# Editing a nanobody against a DUF4826 protein

The target, a DUF4826 domain-containing protein from Caulobacteraceae: MTDQDEEAWCDARRSEVVEYLDRASLHHGEIGEWPAWHIAPYVSLWAIESVIAPGSVGWWALCGDLPTDYCAANDCRSPREAVAKIARTWLKSVAETAPDDTTLQGLGLDASLGPMLTSRANALLDWERDPAIWAEDR

The starting binder, a 118-residue nanobody: QVKLEESGGGLVQAGGSLRLSCAASGRTRRINRMGWFRQTPGKERELVAAIRWRRDKTHYADSVKGRFTISRDNAKSTVYLQMNSLKPEDTAVYYCAAFSLDYGQDYWGPGTQVTVSS

Predicted complex (target, then binder):
């Protein structure tokens, strides 16, 4: 993937995060200009500024070839923690859903998409467990 | 991980102009915005101007609007502050800063002195 292709991909994901947060009616500050973490073309994670504590991350938003979702930063202090938290929440939601249960509708998903959500959650956890994915200067 | 270096400060007469530069190196992709702050002895740093790194949106302190212009050059990883119609009250140490939202801490340059004489 070229640098231009990566920038275009990230810009598109950022726009999807903007639209998602608007639909969720989340009161937030700035959205990061570049993903806090990403693996193009699969996944990106975005820092979302708190309104109450300007300059601080209030939420982490996940976007890519998977459902868009977010978690509060007080539950997830880093991109790595956020990825793991969201993935585990998805697995728990699928595991608690009977075949005719509408629990996945809280994620905006049809119950028939449980296998896709499981596949994506497991991919996220595989990345989260790989130290090489996160071995960057801080 | 991000290193900032300012240049372009100096002595100038009131009404004159200076152009400050701030070169960024290291892991610059995570920078959300860059800006210029200034500080006089015994006072807190105050924001002068800021620019979003990837979207060219700018912000200025009321005291400098219409006189100062912030701009960027992505190819050089550099931010500029064009200071026109300088006044003695613009005298300060000017600091370049880069802000990365996901680290919760700013990166700062060492500062450059700007002195505007009457």
């Amino acid at each position: 993937m070229t640098d231009q292709d990566e920038e275009a991909w990230c810009d598109a994901r950022r726009s999807e995060v903007v639209e998602y947060l608007d639909r969720a009616s989340l009161h937030h500050g700035e959205i990061g200009e570049w993903p806090a973490w990403h693996i193009a073309p699969y996944v990106s994670l975005w820092a979302i500024e708190s309104v109450i504590a300007p300059g601080s991350v209030g939420w982490w938003a996940l976007c890519g070839d998977l459902p868009t979702d977010y978690c509060a930063a007080n539950d997830c202090r880093s991109p790595r923690e956020a990825v793991a938290k969201i993935a585990r929440t998805w697995l728990k939601s699928v595991a608690e859903t009977a075949p005719d249960d509408t629990t996945l509708q809280g994620l905006g998903l049809d119950a028939s998409l449980g296998p896709m959500l499981t596949s994506r959650a497991n991919a996220l956890l595989d990345w989260e467990r790989d130290p090489a994915i996160w071995a960057e200067d801080r | 991980q991000v290193k900032l270096e300012e240049s372009g400060g100096g002595l100038v007469q009131a009404g004159g102009s200076l152009r400050l530069s701030c070169a960024a190196s290291g892991r610059t992709r995570r920078i959300n915005r860059m800006g210029w702050f200034r500080q006089t002895p015994g006072k807190e740093r105050e924001l002068v101007a800021a620019i979003r790194w990837r979207r060219d949106k700018t912000h200025y302190a009321d005291s400098v609007k219409g006189r100062f212009t912030i701009s960027r050059d992505n190819a050089k990883s550099t931010v500029y502050l064009q200071m026109n119609s300088l006044k003695p009250e613009d005298t300060a140490v000017y600091y370049c800063a880069a802000f990365s939202l996901d680290y919760g801490q700013d990166y700062w340059g060492p500062g450059t002195q700007v002195t505007v004489s009457s």

The target site includes acidic helix residues (D3, E6, E7, D11) near R14, a loop running from E30 to W34, a largely nonpolar patch (A36, A47, V57, W60) and the tail around E136. The binder starts with arginines from CDR1 and CDR2 facing the acidic parts and CDR3 against the patch.

All structures and binding changes here come from a model's predictions, and none is measured. Numbering is sequential along each chain, with no antibody scheme applied.

## Trial 1: R54->P

Q: Is R54->P predicted to improve the fit to the target?

A: No, predicted binding worsens greatly. In the starting design, CDR2's R54 lies against target E33 and W34. The variant has no reliable pose, so its contacts are unknown. Proline removes a long, positive side chain and a backbone NH while constraining the loop, and any of these could matter.

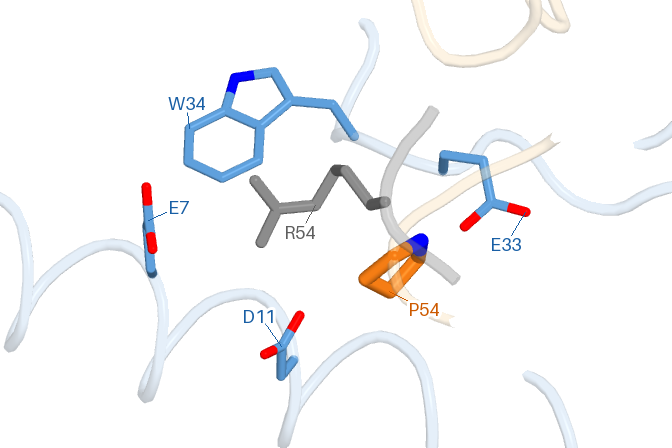
R54->P laid onto the earlier pose near target E7, D11, E33 and W34, with the old side chain gray, the new one orange and target residues blue. Throughout, dashed lines are the polar contacts of just the one model drawn; only those that persist from model to model count as bonds in the text.

## Trial 2: R27->Y + R30->T

Q: Is R27->Y + R30->T a favourable change?

A: No, it is predicted to be unfavourable. In CDR1, R27 forms a salt bridge with target E136, and R30 hydrogen-bonds to the backbone of target A36. The model cannot place the variant with confidence. Losing positive charge against an acidic surface is a plausible cause, but the two edits cannot be separated.

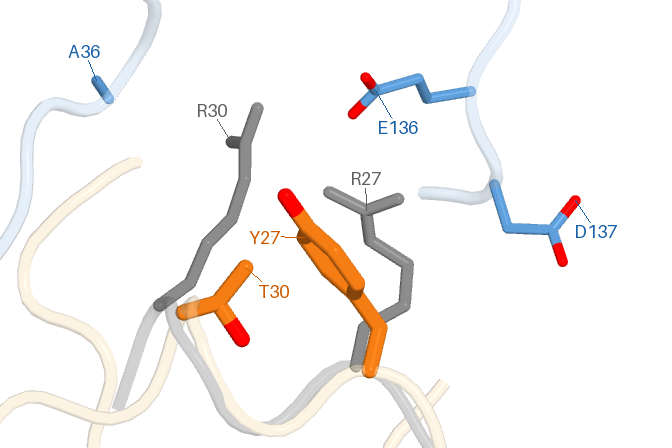
R27->Y + R30->T laid onto the earlier pose near target A36, E136 and D137.

## Trial 3: R29->M + R54->K

Q: Is binding lost with R29->M + R54->K?

A: Yes, predicted binding declines sharply, and the pose becomes uncertain. CDR1's R29 pairs with target D3 and E6 and rests on W34. Methionine cannot form those salt bridges, while lysine at binder position 54 keeps the charge but lacks arginine's flat guanidinium group. Either edit could contribute.

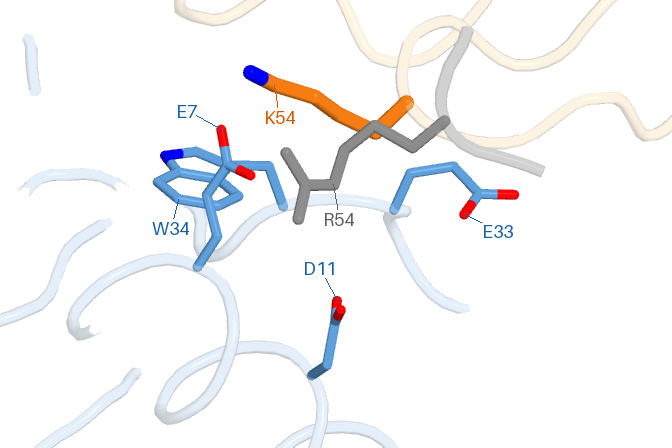
R54->K with target E7, D11, E33 and W34.

## Trial 4: R52->I

Q: How would you describe the impact of R52->I on binding?

A: Negative, according to the prediction. CDR2's R52 makes salt bridges with target E30 and E33, though it also sits near the like-charged target R14. Isoleucine would remove both attraction and repulsion, and no dependable pose emerges. The salt bridges seem to be worth more than the repulsion costs.

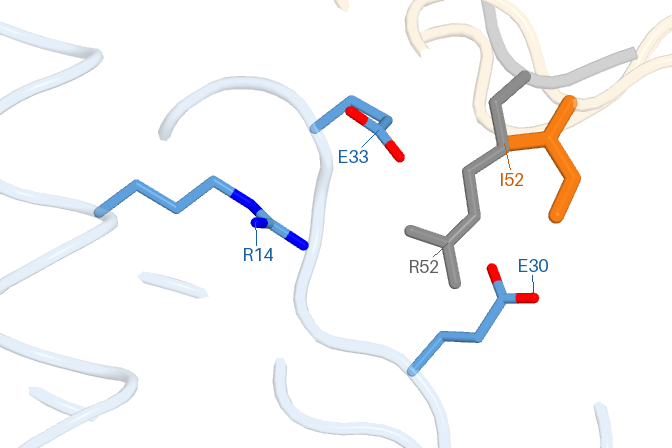
R52->I with target R14, E30 and E33.

## Trial 5: N32->D + K57->R

Q: How would binding shift if the binder took on N32->D + K57->R?

A: It is predicted to strengthen. CDR1's N32 only grazes target I31, G32 and E33, whereas D32 settles against E33 and hydrogen-bonds to its backbone. A carboxylate can accept a bond from a backbone NH, which may explain how an acid fits this acidic loop. In CDR2, K57 has no lasting contact, and R57 just brushes target E30.

Elsewhere, binder R33 switches its salt bridge from target E30 to E49, the backbone of binder R54 bonds to target E33, and binder L101 reaches target S56. Neither edit can be credited alone, and both carry forward in the running best.

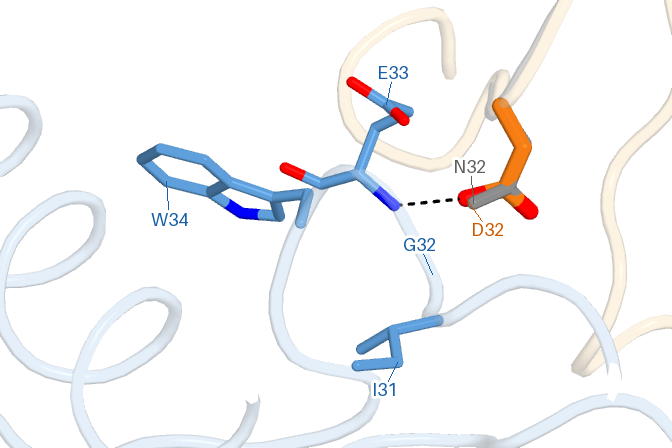
N32->D with target I31, G32, E33 and W34.

## Trial 6: D32->W + R55->Q

Q: Would D32->W + R55->Q hurt the binder's grip?

A: Yes, it would greatly weaken predicted binding. Binder D32 bonds to the backbone of target E33, and CDR2's R55 forms salt bridges with target D11 and E33 despite lying against R14. Tryptophan may be too bulky, and glutamine gives up the charge. With two edits and no trustworthy pose, the cause stays open.

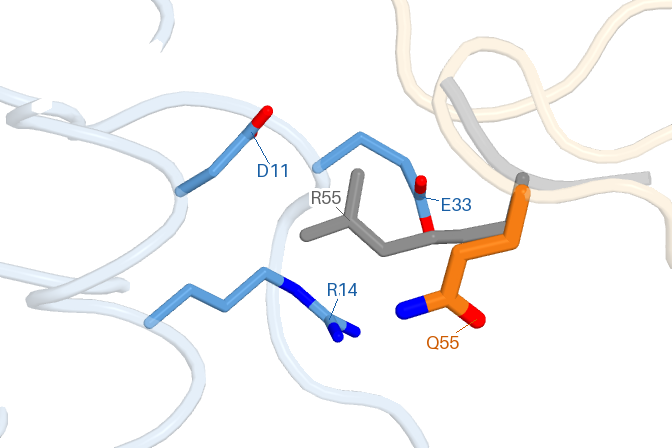
D32->W + R55->Q's second edit, R55->Q, laid onto the earlier pose near target D11, R14 and E33.

## Trial 7: R30->S

Q: Does R30->S improve complementarity at the interface?

A: No, modelled binding worsens. Binder R30 touches target A36 and hydrogen-bonds to its backbone, while the serine variant has no settled pose. Serine, like the threonine in trial 2, is probably too short to reach and also lacks the charge.

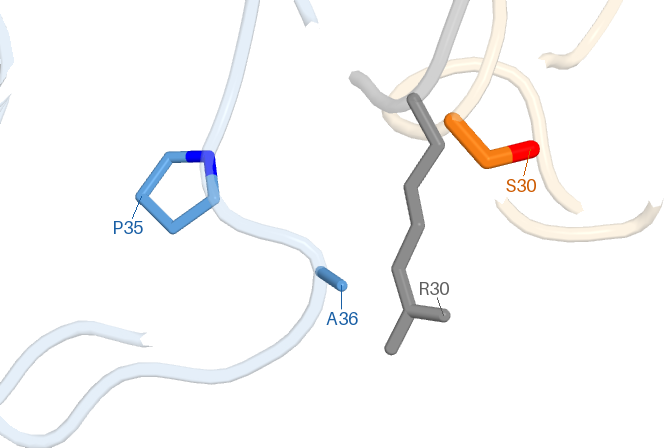
R30->S with target P35 and A36.

## Trial 8: R29->S

Q: Could you say whether R29->S is favourable for binding?

A: It is predicted to be strongly unfavourable. Serine can replace neither binder R29's salt bridges to target D3 and E6 nor its broad contact with W34, and the model finds no convincing pose. This single edit suggests that R29 is an anchor, and that its loss could have been enough to explain trial 3.

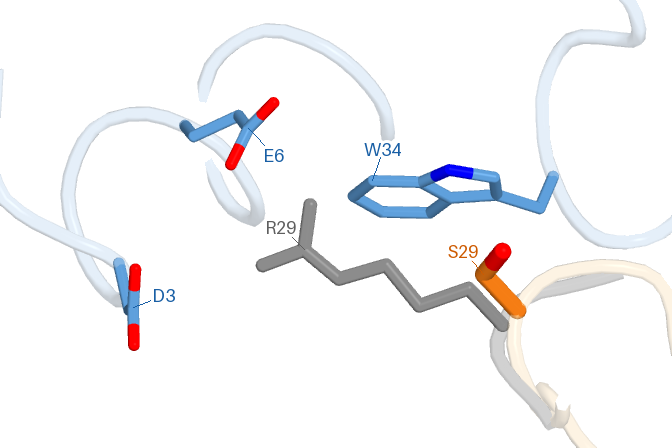
R29->S laid onto the earlier pose near target D3, E6 and W34.

## Trial 9: D32->T

Q: Does binding fall away with D32->T?

A: Yes, predicted binding declines steeply, leaving the pose unresolved. Threonine is neutral and branches close to the backbone, so it may be unable to reproduce binder D32's hydrogen bond and snug fit at target E33. A small polar side chain is apparently not enough here.

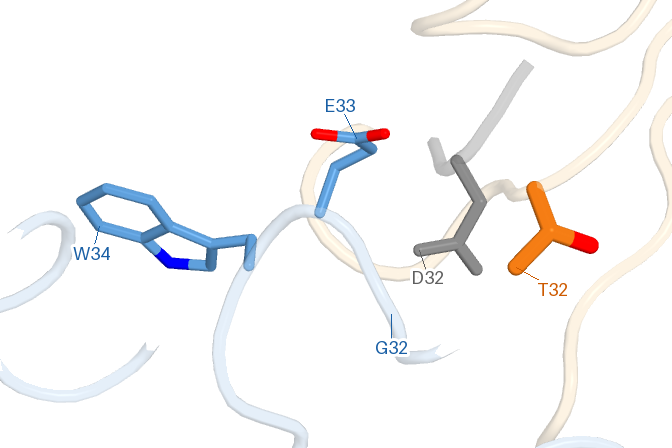
D32->T with target G32, E33 and W34.

## Trial 10: D102->A

Q: What impact does D102->A have on binding?

A: A positive one, by prediction. Both residues at this CDR3 position sit against target A36 and W60, but alanine probably spares the cost of burying a charge on a nonpolar patch. Binder R27 and Y103 gain hydrogen bonds to the backbones of target E136 and A36 respectively, while binder R30 loses its bond to A36. A102 joins the running best.

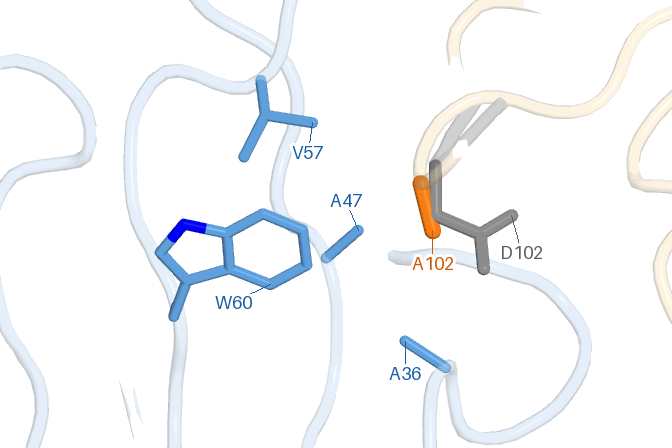
D102->A with target A36, A47, V57 and W60.

## Trial 11: A102->Y

Q: How would binding shift with A102->Y?

A: Predicted binding hardly shifts. Tyrosine keeps alanine's contacts with target A36 and W60 and adds P79. Binder R30 gains bonds to the backbones of target P35 and A36, while binder Y103 loses its bond to A36. Being uncharged seems to matter more than size at position 102. The running best keeps alanine.

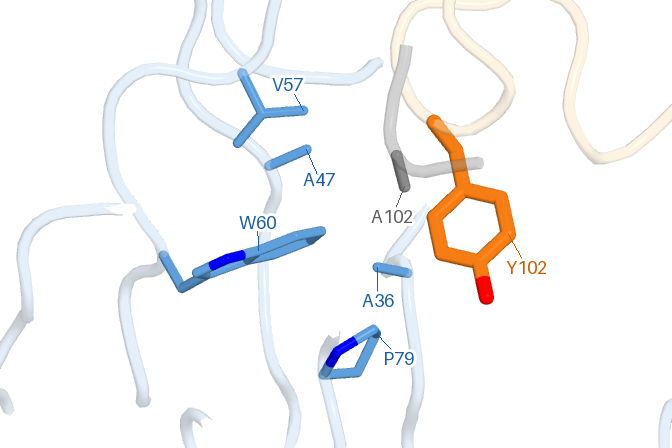
A102->Y with target A36, A47, V57, W60 and P79.

## Trial 12: R27->Q

Q: Would R27->Q loosen the binder's hold?

A: No, binding is expected to hold steady. In the running best, binder R27 bonds to the backbone of target E136 and lies against D137. Glutamine bonds to the backbones of E136 and R138, so a long neutral donor appears sufficient. The edit is not carried forward.

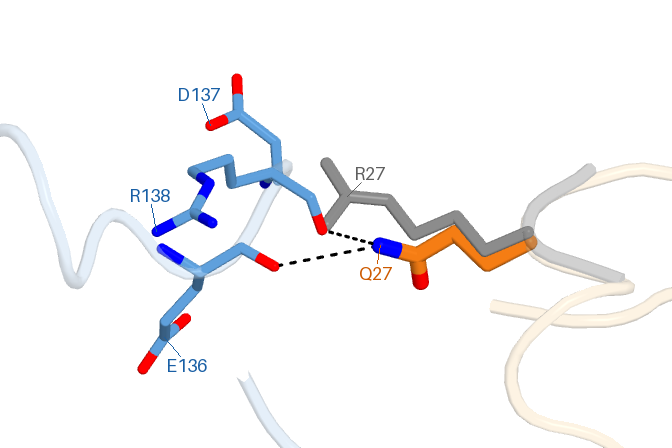
R27->Q with target E136, D137 and R138.

## Trial 13: W53->Q + Y103->F

Q: Does W53->Q + Y103->F make a better match to the target?

A: No, predicted binding is about unchanged. CDR2's W53 only skims target E33, and Q53 makes no persistent contact. CDR3's Y103 bonds to the backbone of target A36 and touches P79, whereas phenylalanine, lacking the hydroxyl, merely grazes A36. Binder R33 also loses its salt bridge to target E49. The contacts do not explain why these losses cost so little, and neither edit is kept.

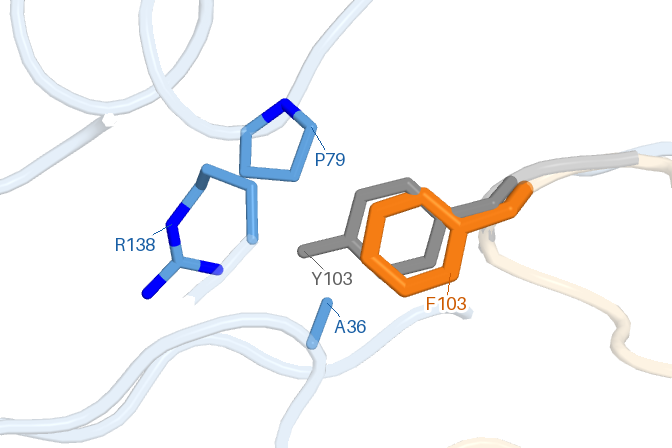
Y103->F with target A36, P79 and R138.

## Trial 14: R27->N + R54->T

Q: Is R27->N + R54->T favourable for binding?

A: No, the prediction is unfavourable. Binder N27 loses arginine's bond to the backbone of target E136 and scarcely reaches that residue. Binder T54 keeps the bond from its own backbone to target E33 and adds another, but loses contact with W34. Binder R29 gains a salt bridge to target E7. The shorter reach and lost charges may outweigh these gains, though neither edit is isolated.

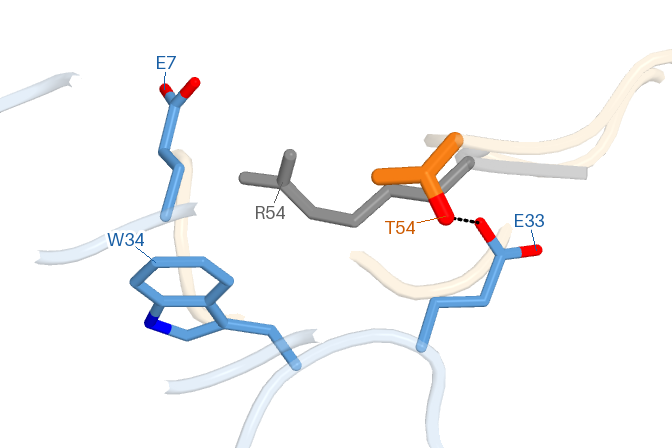
R54->T with target E7, E33 and W34.

## Trial 15: S100->R

Q: Is binding lost with S100->R?

A: No, a large gain is predicted. CDR3's S100 has no regular contact with the target, while arginine hydrogen-bonds to the backbones of target A36 and D137. Its length and multiple donors probably let it tie the patch to the tail.

Binder R29 adds a salt bridge to target E7, binder R30 bonds to the backbone of target D137, and binder D32 meets target G32. Binder F99 loses contact with target G55, and binder Y103 loses its bond to A36. R100 enters the running best.

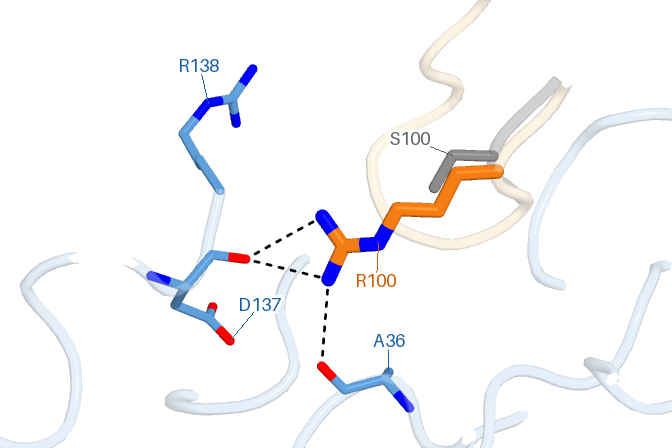
S100->R with target A36, D137 and R138.

## Trial 16: D32->N + R100->S

Q: How would you describe the effect of D32->N + R100->S?

A: Strongly negative, the model predicts. Binder N32 loses aspartate's bond to the backbone of target E33, and S100 loses arginine's bonds to A36 and D137. Binder R29 also releases target E7, and R30 releases D137. New interactions from binder R54 to target D11 and E33, and from Y103 to A36, evidently do not compensate. The loss agrees with trials 9 and 15 but cannot be divided between the edits, and neither is kept.

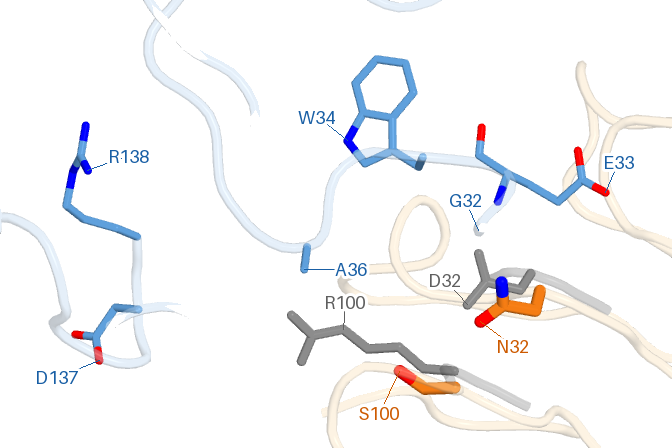
D32->N + R100->S with target G32, E33, W34, A36, D137 and R138.

## The resulting design

The overall best comes from trial 15 and carries N32->D + K57->R + S100->R + D102->A. It has a confidently modelled interface and far better predicted binding than the start.

Its sequence: QVKLEESGGGLVQAGGSLRLSCAASGRTRRIDRMGWFRQTPGKERELVAAIRWRRDRTHYADSVKGRFTISRDNAKSTVYLQMNSLKPEDTAVYYCAAFRLAYGQDYWGPGTQVTVSS

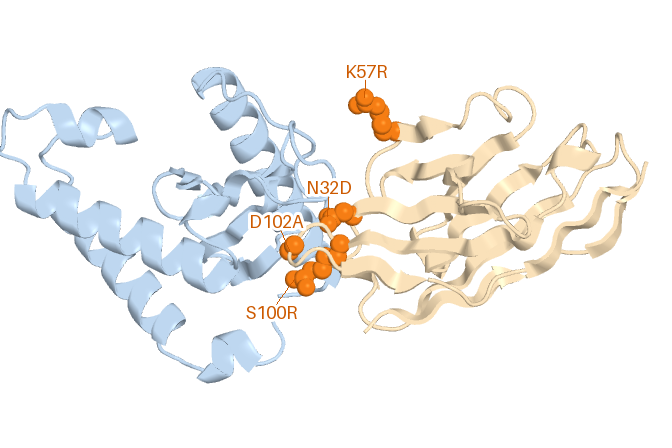
The whole final complex, with the target pale blue, the binder pale orange and side chains that differ from the start as orange spheres.

## What this target wants from a binder

The predictions favour arginines facing the acidic surface: binder R29 at target E6, E7 and W34, binder R52 at E30, and binder R54 at E7, E33 and W34. Binder R33 and R55 also form salt bridges, but neither is tested alone.

They also favour bonds to the target's backbone. Arginine suits binder positions 30 and 100, reaching target D137 and, from 100, A36. Aspartate suits position 32 beside target E33, and either arginine or glutamine serves at 27.

On the nonpolar patch, binder L101 makes broad contact, though it is never varied, and position 102 does best uncharged, with alanine and tyrosine about equal.

The predictions argue against serine at 29, 30 or 100, threonine at 32, isoleucine at 52, proline at 54 and aspartate at 102.